# Side-chain replacements in a minibinder against nitrate reductase

The target is nitrate reductase from Gammaproteobacteria.

Target sequence: MSYEQRIIKLIESDELRMSALRAARALGLPGWLIAAGFVRNLVWGRLFDNEVDLGDIDVVYFCTADTSKERDQILERRLCELEPGLPWSVKNQARMHLKHGDTPYKSTLDAMRYWPEKQTSIGVMLDRNDDIVVQHCFDLGFQFNGNVDHNPARTVDVFKKRVSGKGWLKLWPALQIKT

Starting binder sequence: SELPPSVFARYLKDHVDLVFKYSKATDEEIRAARRRYDELVAGATTEREKADAFMEWLKDFFKQQGNRYPYKMAQALLALKAEYVAAGLIPAIQ

Backbone model:
Amino acid sequence: MSYEQRIIKLIESDELRMSALRAARALGLPGWLIAAGFVRNLVWGRLFDNEVDLGDIDVVYFCTADTSKERDQILERRLCELEPGLPWSVKNQARMHLKHGDTPYKSTLDAMRYWPEKQTSIGVMLDRNDDIVVQHCFDLGFQFNGNVDHNPARTVDVFKKRVSGKGWLKLWPALQIKT
Amino acid sequence: SELPPSVFARYLKDHVDLVFKYSKATDEEIRAARRRYDELVAGATTEREKADAFMEWLKDFFKQQGNRYPYKMAQALLALKAEYVAAGLIPAIQ
Repeated sequence: MSYEQRIIKLIESDELRMSALRAARALGLPGWLIAAGFVRNLVWGRLFDNEVDLGDIDVVYFCTADTSKERDQILERRLCELEPGLPWSVKNQARMHLKHGDTPYKSTLDAMRYWPEKQTSIGVMLDRNDDIVVQHCFDLGFQFNGNVDHNPARTVDVFKKRVSGKGWLKLWPALQIKT
Repeated sequence: SELPPSVFARYLKDHVDLVFKYSKATDEEIRAARRRYDELVAGATTEREKADAFMEWLKDFFKQQGNRYPYKMAQALLALKAEYVAAGLIPAIQ
């Protein structure tokens, strides 16, 4: 079974994550994914036999027509109307280069190439046929290698601050931090 | 929204009750959080305004609880929604 098929089976057997995917699909946002810990934490939870509580459900998308933070807040409220019990976060990737001092990104996936850990640069969406589509910036073997791998697109200091601040080693002590 | 106001208000209040059921908050914290919820929704007249008030309340409460979002609580909230959908009280997501 490929790494992609393993991820698909983990997601499709998770009722909570499937409910989140259906709600996000209903918004119809261009280039949308639910990304980051949505996939990463699910895989780590199974690798190390410690499933954790949800963090934010990170909906990312790419739309140059309206990059305002106010639009993202409106979209979060619409998700609350659809699924009020989930911890929604919506971020249009077309504005995020300003936060990081990057040149403008070309797509959701392009923006994700700059996230500090390779394991975080993964997302999923649900297409019109209820098929789970995996989008990833790095080899999917990174999801299953038991590491937190530094992405050289960000400094080691940014990476280390994320690792300590997220508390991943407390949840999964067998993770190996790789710079 | 096409929902009758009393149904939607009850639905959101059932969510609040489940959040408290699964929280580790003290009785005093729960009483304060319930007063805060009532304050936020008292100024809301539309279903959108009530949903916004609920979401603001929920984010504040979880921040107070250390940003922990219990998986079992989320499952119970989805089951509550399924009950309301099955009873025809709220619409399903397509």

All structures and effects on binding are computed from a model's assessment of the interface, not measured.

## 1. p.Lys81Tyr

With p.Lys81Tyr, the binder is predicted to bind worse than the starting design, which serves as the baseline. Lys81, in helix 4, forms a salt bridge with target Glu83 and a hydrogen bond to the backbone of target Leu82. The variant cannot be placed reliably, but losing the positive charge is a plausible cause.

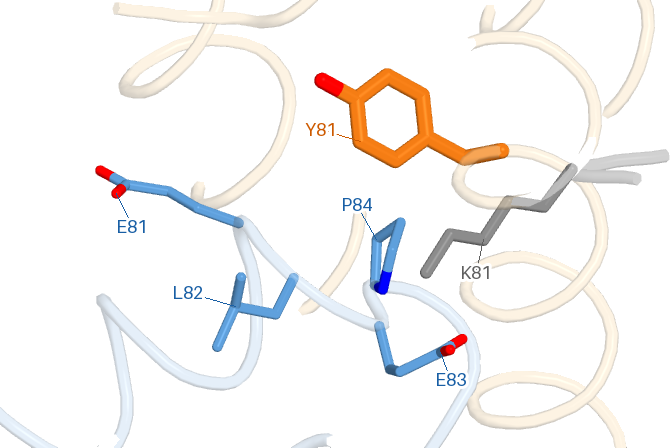
p.Lys81Tyr overlaid on the baseline pose, with the old side chain gray, the new one orange and target residues, including Leu82 and Glu83, blue. Here and below, any dashes link polar atoms that lie close in one sampled model; a bond that most other predictions lack is treated as absent in the text.

## 2. p.Tyr11His

Predicted affinity falls with p.Tyr11His. In binder helix 1, Tyr11 rests against target Pro84. Aromatic rings pair well with proline, and the smaller, more polar histidine may cover it less effectively, although the variant's pose is too uncertain to confirm this.

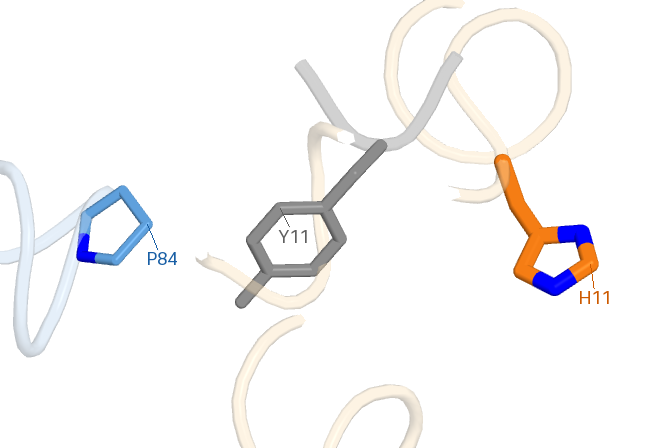
p.Tyr11His beside target Pro84.

## 3. p.Tyr69Ile

The replacement p.Tyr69Ile leaves predicted binding about the same and is not kept. From a binder loop, Tyr69 touches target Leu54, Gly85, Leu86 and Pro87, and hydrogen-bonds to the backbones of Gly85 and Leu86. Isoleucine retains only the Pro87 contact and a main-chain hydrogen bond with Leu54.

The pose also shifts. Binder Tyr11, His15 and Phe54 leave target Pro84, while binder Leu3 and Ser6 reach target Arg78 and Glu81 respectively, perhaps offsetting the losses.

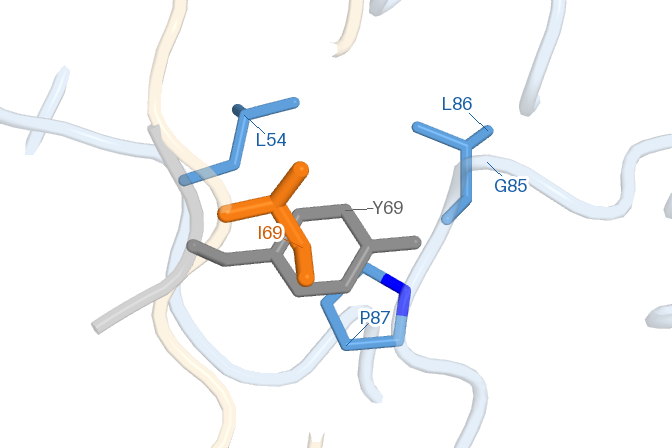
p.Tyr69Ile with target Leu54, Gly85, Leu86 and Pro87.

## 4. p.Tyr69His

The p.Tyr69His variant comes out behind in the prediction. No dependable pose shows what becomes of tyrosine's contacts. Since isoleucine is tolerated, histidine may be too polar for the surface formed by target Leu54, Leu86 and Pro87.

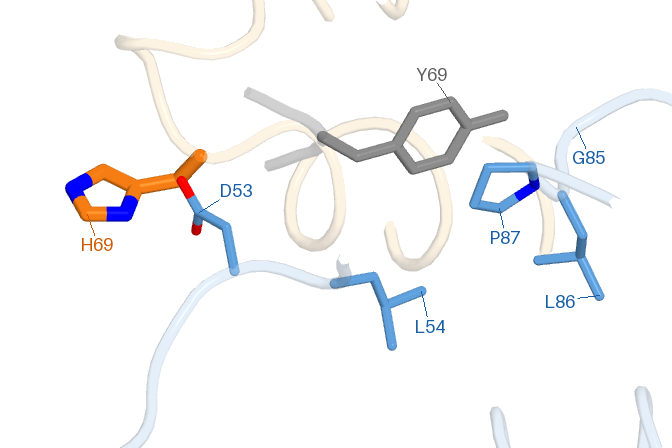
p.Tyr69His overlaid on the baseline pose near target Leu54, Leu86 and Pro87.

## 5. p.Tyr69Phe

Predicted binding is essentially unchanged by p.Tyr69Phe, so the baseline keeps tyrosine. Phenylalanine lies against target Leu86 but makes none of tyrosine's hydrogen bonds. This suggests that nonpolar bulk matters more here than the hydroxyl group.

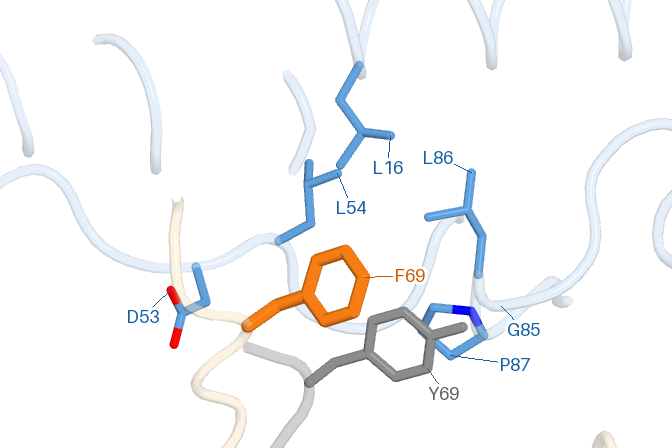
p.Tyr69Phe among target residues including Leu54, Gly85 and Leu86.

## 6. p.Leu77Phe

Predicted affinity rises sharply with p.Leu77Phe, and this variant becomes the baseline. Both side chains reach from helix 4 to target Gly85, whose lack of a side chain may let a flat ring settle close to the backbone.

Elsewhere, binder Phe8 gains contact with target Glu81, and binder Leu12 with target Pro84. Binder Lys59 loses its salt bridge to target Glu76, and binder Lys81 its hydrogen bond to target Leu82. The added packing appears to outweigh these polar losses.

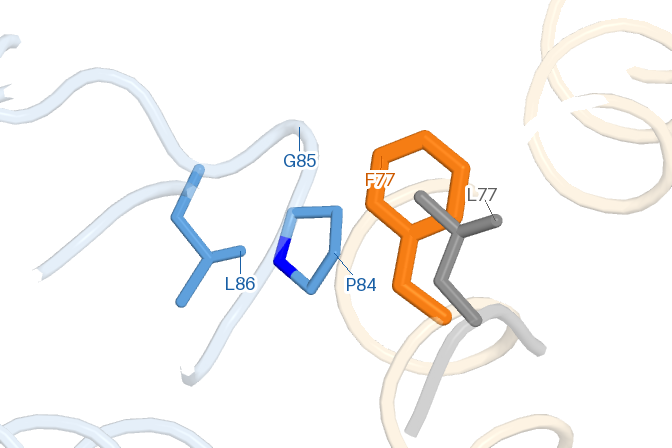
p.Leu77Phe beside target Pro84, Gly85 and Leu86.

## 7. p.Arg48Tyr + p.Asp52Glu

Together, p.Arg48Tyr + p.Asp52Glu reduce predicted binding. Both lie in helix 3. Tyr48 rests on target Glu81, which arginine only grazes, and Glu52 preserves aspartate's salt bridge with target Arg77. Binder Tyr69 also recovers its main-chain bond to target Leu54, absent from the current baseline. These contacts do not explain the decline.

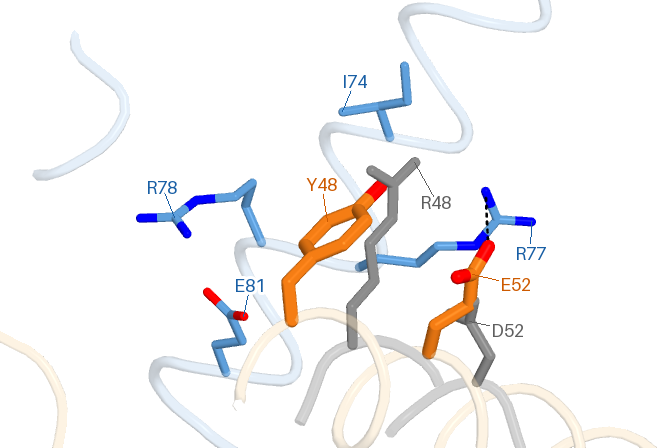
p.Arg48Tyr + p.Asp52Glu with target Ile74, Arg77, Arg78 and Glu81.

## 8. p.Asp52Gln + p.Tyr69Asn

The variant p.Asp52Gln + p.Tyr69Asn is predicted to bind far worse. Glutamine removes the charge that pairs with target Arg77, while asparagine puts a small polar group where tyrosine covers target Leu54, Leu86 and Pro87. The resulting pose is unreliable, and either replacement or both could be responsible.

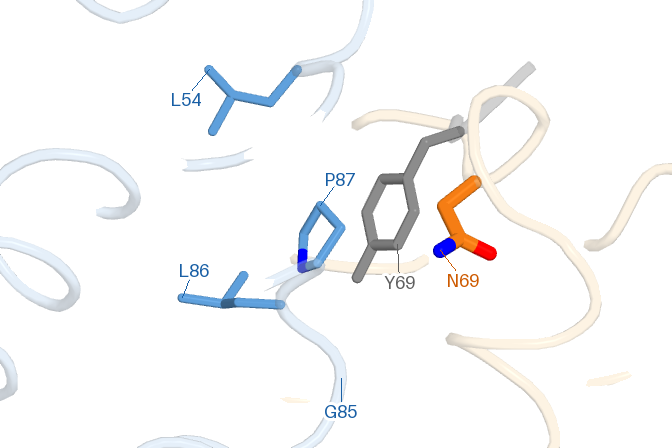
p.Tyr69Asn with target Leu54, Gly85, Leu86 and Pro87.

## 9. p.Tyr69Gly

With p.Tyr69Gly, predicted affinity decreases steeply. Glycine removes the whole side chain that lies against target Leu54 and Gly85 through Pro87, and it may also loosen the binder's loop. The model finds no convincing arrangement for the complex.

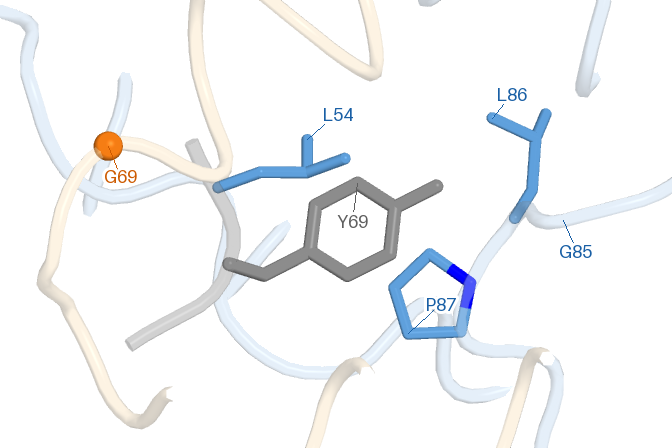
p.Tyr69Gly overlaid on the baseline pose beside target Leu54 and Gly85 through Pro87.

## 10. p.Lys81Tyr

On the baseline containing Phe77, p.Lys81Tyr comes out far behind in the prediction. Here lysine already lacks its hydrogen bond to target Leu82 but still pairs with target Glu83. Although the variant's placement is again uncertain, a penalty in both backgrounds points to the value of that charge pair.

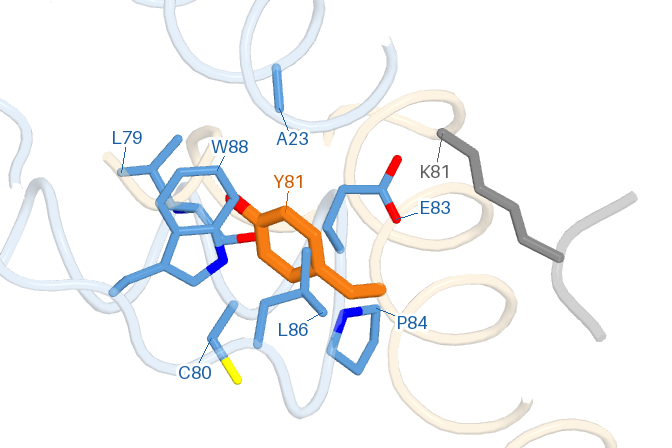
p.Lys81Tyr overlaid on the baseline pose near target Glu83, Pro84 and Leu86.

## 11. p.Leu78Phe

Predicted binding is greatly reduced by p.Leu78Phe. In helix 4, Leu78 touches target Glu15, and phenylalanine extends this to Leu16 and Ser19. However, binder Arg68 loses its salt bridge to target Asp53. Binder Tyr69 gives up its contact with target Gly85 and its hydrogen bond to Leu86, while gaining one to Leu54. The larger ring may disturb the fit of that binder loop.

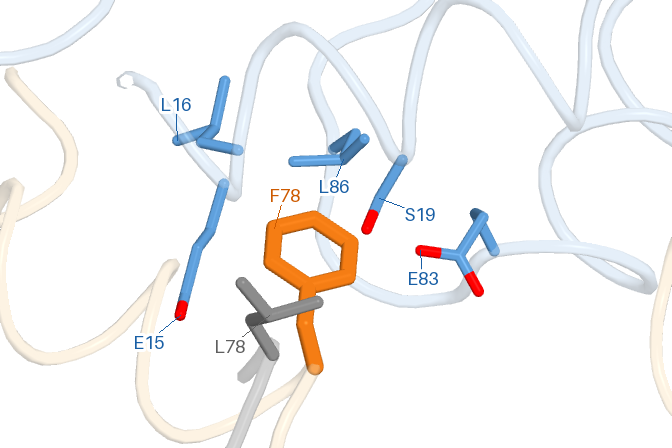
p.Leu78Phe with target residues including Glu15, Leu16 and Ser19.

## 12. p.Tyr69Thr

The p.Tyr69Thr variant is predicted to bind much worse. Its contacts cannot be assigned with confidence. Threonine branches like isoleucine, which the starting design tolerates, but it is smaller and more polar, so it probably covers the target's leucines and Pro87 poorly.

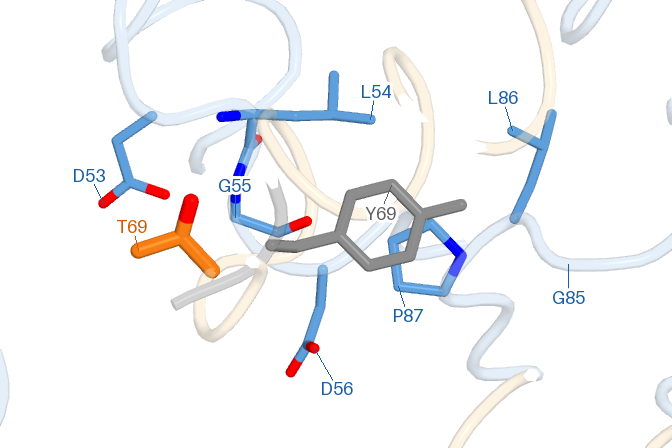
p.Tyr69Thr overlaid on the baseline pose near target Leu54, Leu86 and Pro87.

## 13. p.Lys81Thr + p.Ile93Phe

Predicted affinity falls sharply with p.Lys81Thr + p.Ile93Phe. Threonine cannot form lysine's salt bridge to target Glu83. Near the binder's C-terminus, Ile93 fits against target Arg22, Ala23, Leu82 and Glu83, where a ring might be too bulky. With two replacements and no trustworthy pose, the cause remains unresolved.

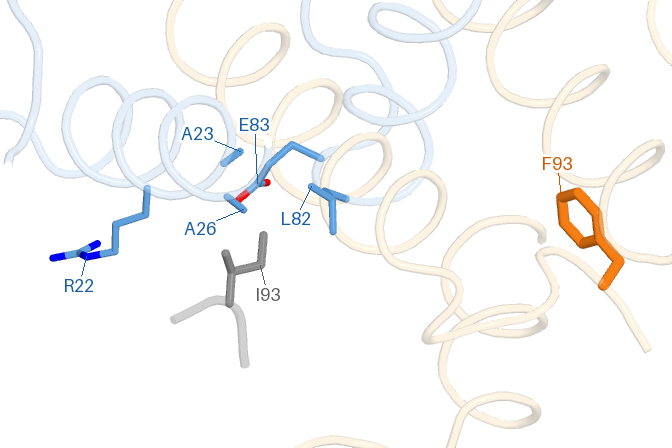
p.Ile93Phe overlaid on the baseline pose by target Arg22, Ala23, Leu82 and Glu83.

## 14. p.Leu58Asn

Predicted binding is improved by p.Leu58Asn, which joins Phe77 in the baseline. Leucine in helix 3 lies against target Gly85, whereas asparagine only brushes it. New contacts appear elsewhere: binder Arg48 meets target Arg77, binder Phe54 meets target Cys80, and binder Tyr69 regains its main-chain bond with target Leu54. A smaller, polar residue beside the target's backbone may let the surrounding interface settle.

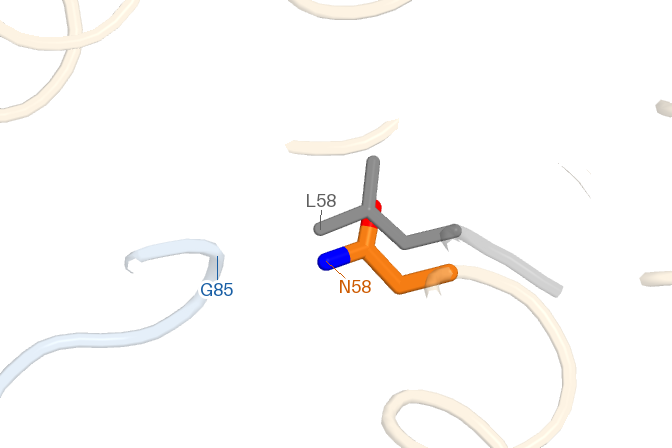
p.Leu58Asn beside target Gly85.

## 15. p.Tyr69Met + p.Pro70Lys

The pair p.Tyr69Met + p.Pro70Lys comes out behind in the prediction. Methionine keeps the contacts with target Leu54, Leu86 and Pro87 but loses the hydrogen bonds to Gly85 and Leu86. Lys70 touches target Asp53 more fully than proline does, yet binder Arg68 loses its salt bridge there, and binder Arg48 leaves target Arg77. Removing proline may relax the loop, though its effect cannot be separated from methionine's.

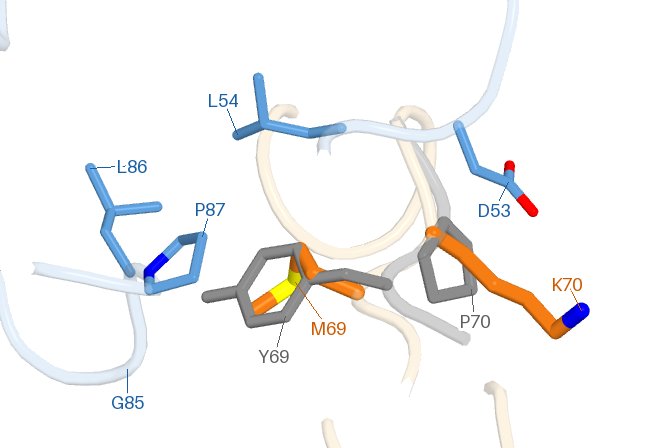
p.Tyr69Met + p.Pro70Lys with target Asp53, Leu54 and Gly85 through Pro87.

## 16. p.Ala51Lys + p.Gln94Phe

A large decrease in predicted affinity follows p.Ala51Lys + p.Gln94Phe. Ala51, in helix 3, sits against target Glu81, which lysine hardly touches. At the binder's tip, Phe94 trades a backbone hydrogen bond with target Arg25 for contact with target Leu82. Binder Ile93 loses target Ala23 and Leu82, suggesting that the ring displaces it, and the salt bridge to target Asp53 also disappears. Either replacement may contribute.

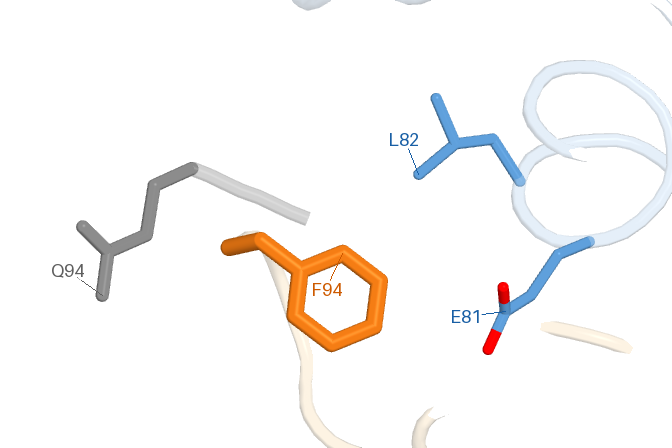
p.Gln94Phe near target Glu81 and Leu82, with the baseline binder overlaid on the variant's pose.

## 17. p.Glu47Asn + p.Lys81Arg

Predicted affinity increases with p.Glu47Asn + p.Lys81Arg, and both enter the baseline. Position 47, in helix 3, only skims target Glu81 before and after, but asparagine removes a potentially repulsive charge. Binder Arg81 preserves the salt bridge with target Glu83 and adds a hydrogen bond to target Ser19, as its broad guanidinium group allows. Neither replacement is tested alone, so the gain belongs to the pair.

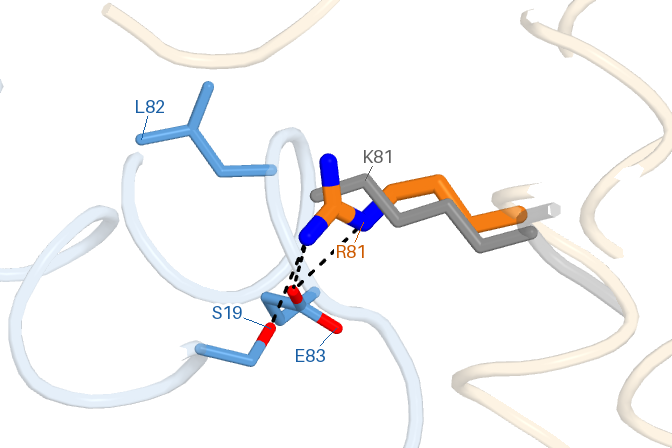
p.Lys81Arg with target Ser19, Leu82 and Glu83.

## 18. p.Leu78His

With p.Leu78His, the binder is predicted to bind worse. In this baseline, Leu78 touches target Glu15, Leu16 and Ser19, while histidine keeps only Glu15. Taken with the phenylalanine result, this suggests that the site suits leucine's shape better than a rigid ring.

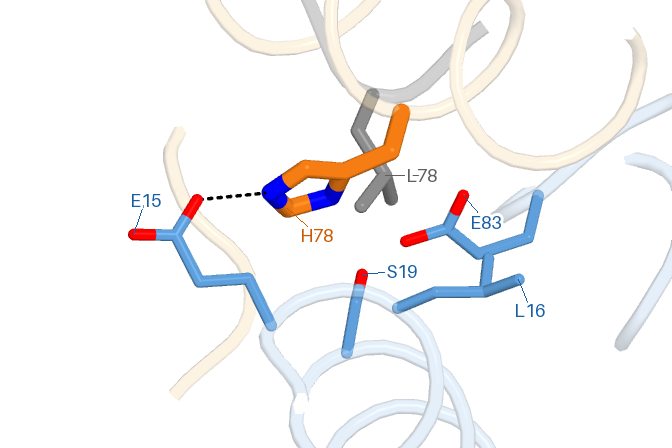
p.Leu78His with target Glu15, Leu16, Ser19 and Glu83.

## The resulting design and the target's preferences

The best design carries p.Glu47Asn + p.Leu58Asn + p.Leu77Phe + p.Lys81Arg. It is predicted to bind far better than the start, with a confidently modelled interface.

Final sequence: SELPPSVFARYLKDHVDLVFKYSKATDEEIRAARRRYDELVAGATTNREKADAFMEWNKDFFKQQGNRYPYKMAQAFLALRAEYVAAGLIPAIQ

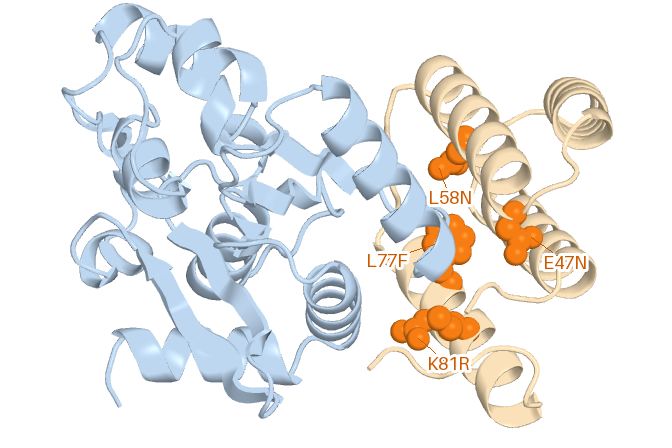
The final complex, with the target pale blue, the binder pale orange and side chains that differ from the start as orange spheres.

The predictions favor a binder that surrounds the target's Pro84 and Gly85 with mostly aromatic and nonpolar side chains, including Tyr11, Leu12, Phe54 and Phe77. A small polar residue suits binder position 58, where Asn58 hydrogen-bonds to the Gly85 backbone in the final model. Position 69 favors hydrophobic bulk: tyrosine, or phenylalanine or isoleucine in the starting background. Binder Leu78 and Ile93 supply aliphatic contacts along the target helix bearing Leu16 and Ala23.

Around this core, the favored design matches charges, pairing binder Arg81 with target Glu83, binder Asp52 with target Arg77, and binder Arg68 with target Asp53.

The predictions disfavor small or polar substitutes at binder position 69, histidine at 11, phenylalanine or histidine at 78, and loss of the positive charge at 81. Replacing Pro70 or placing phenylalanine at 93 or 94 also looks unfavorable, although that evidence comes only from paired replacements.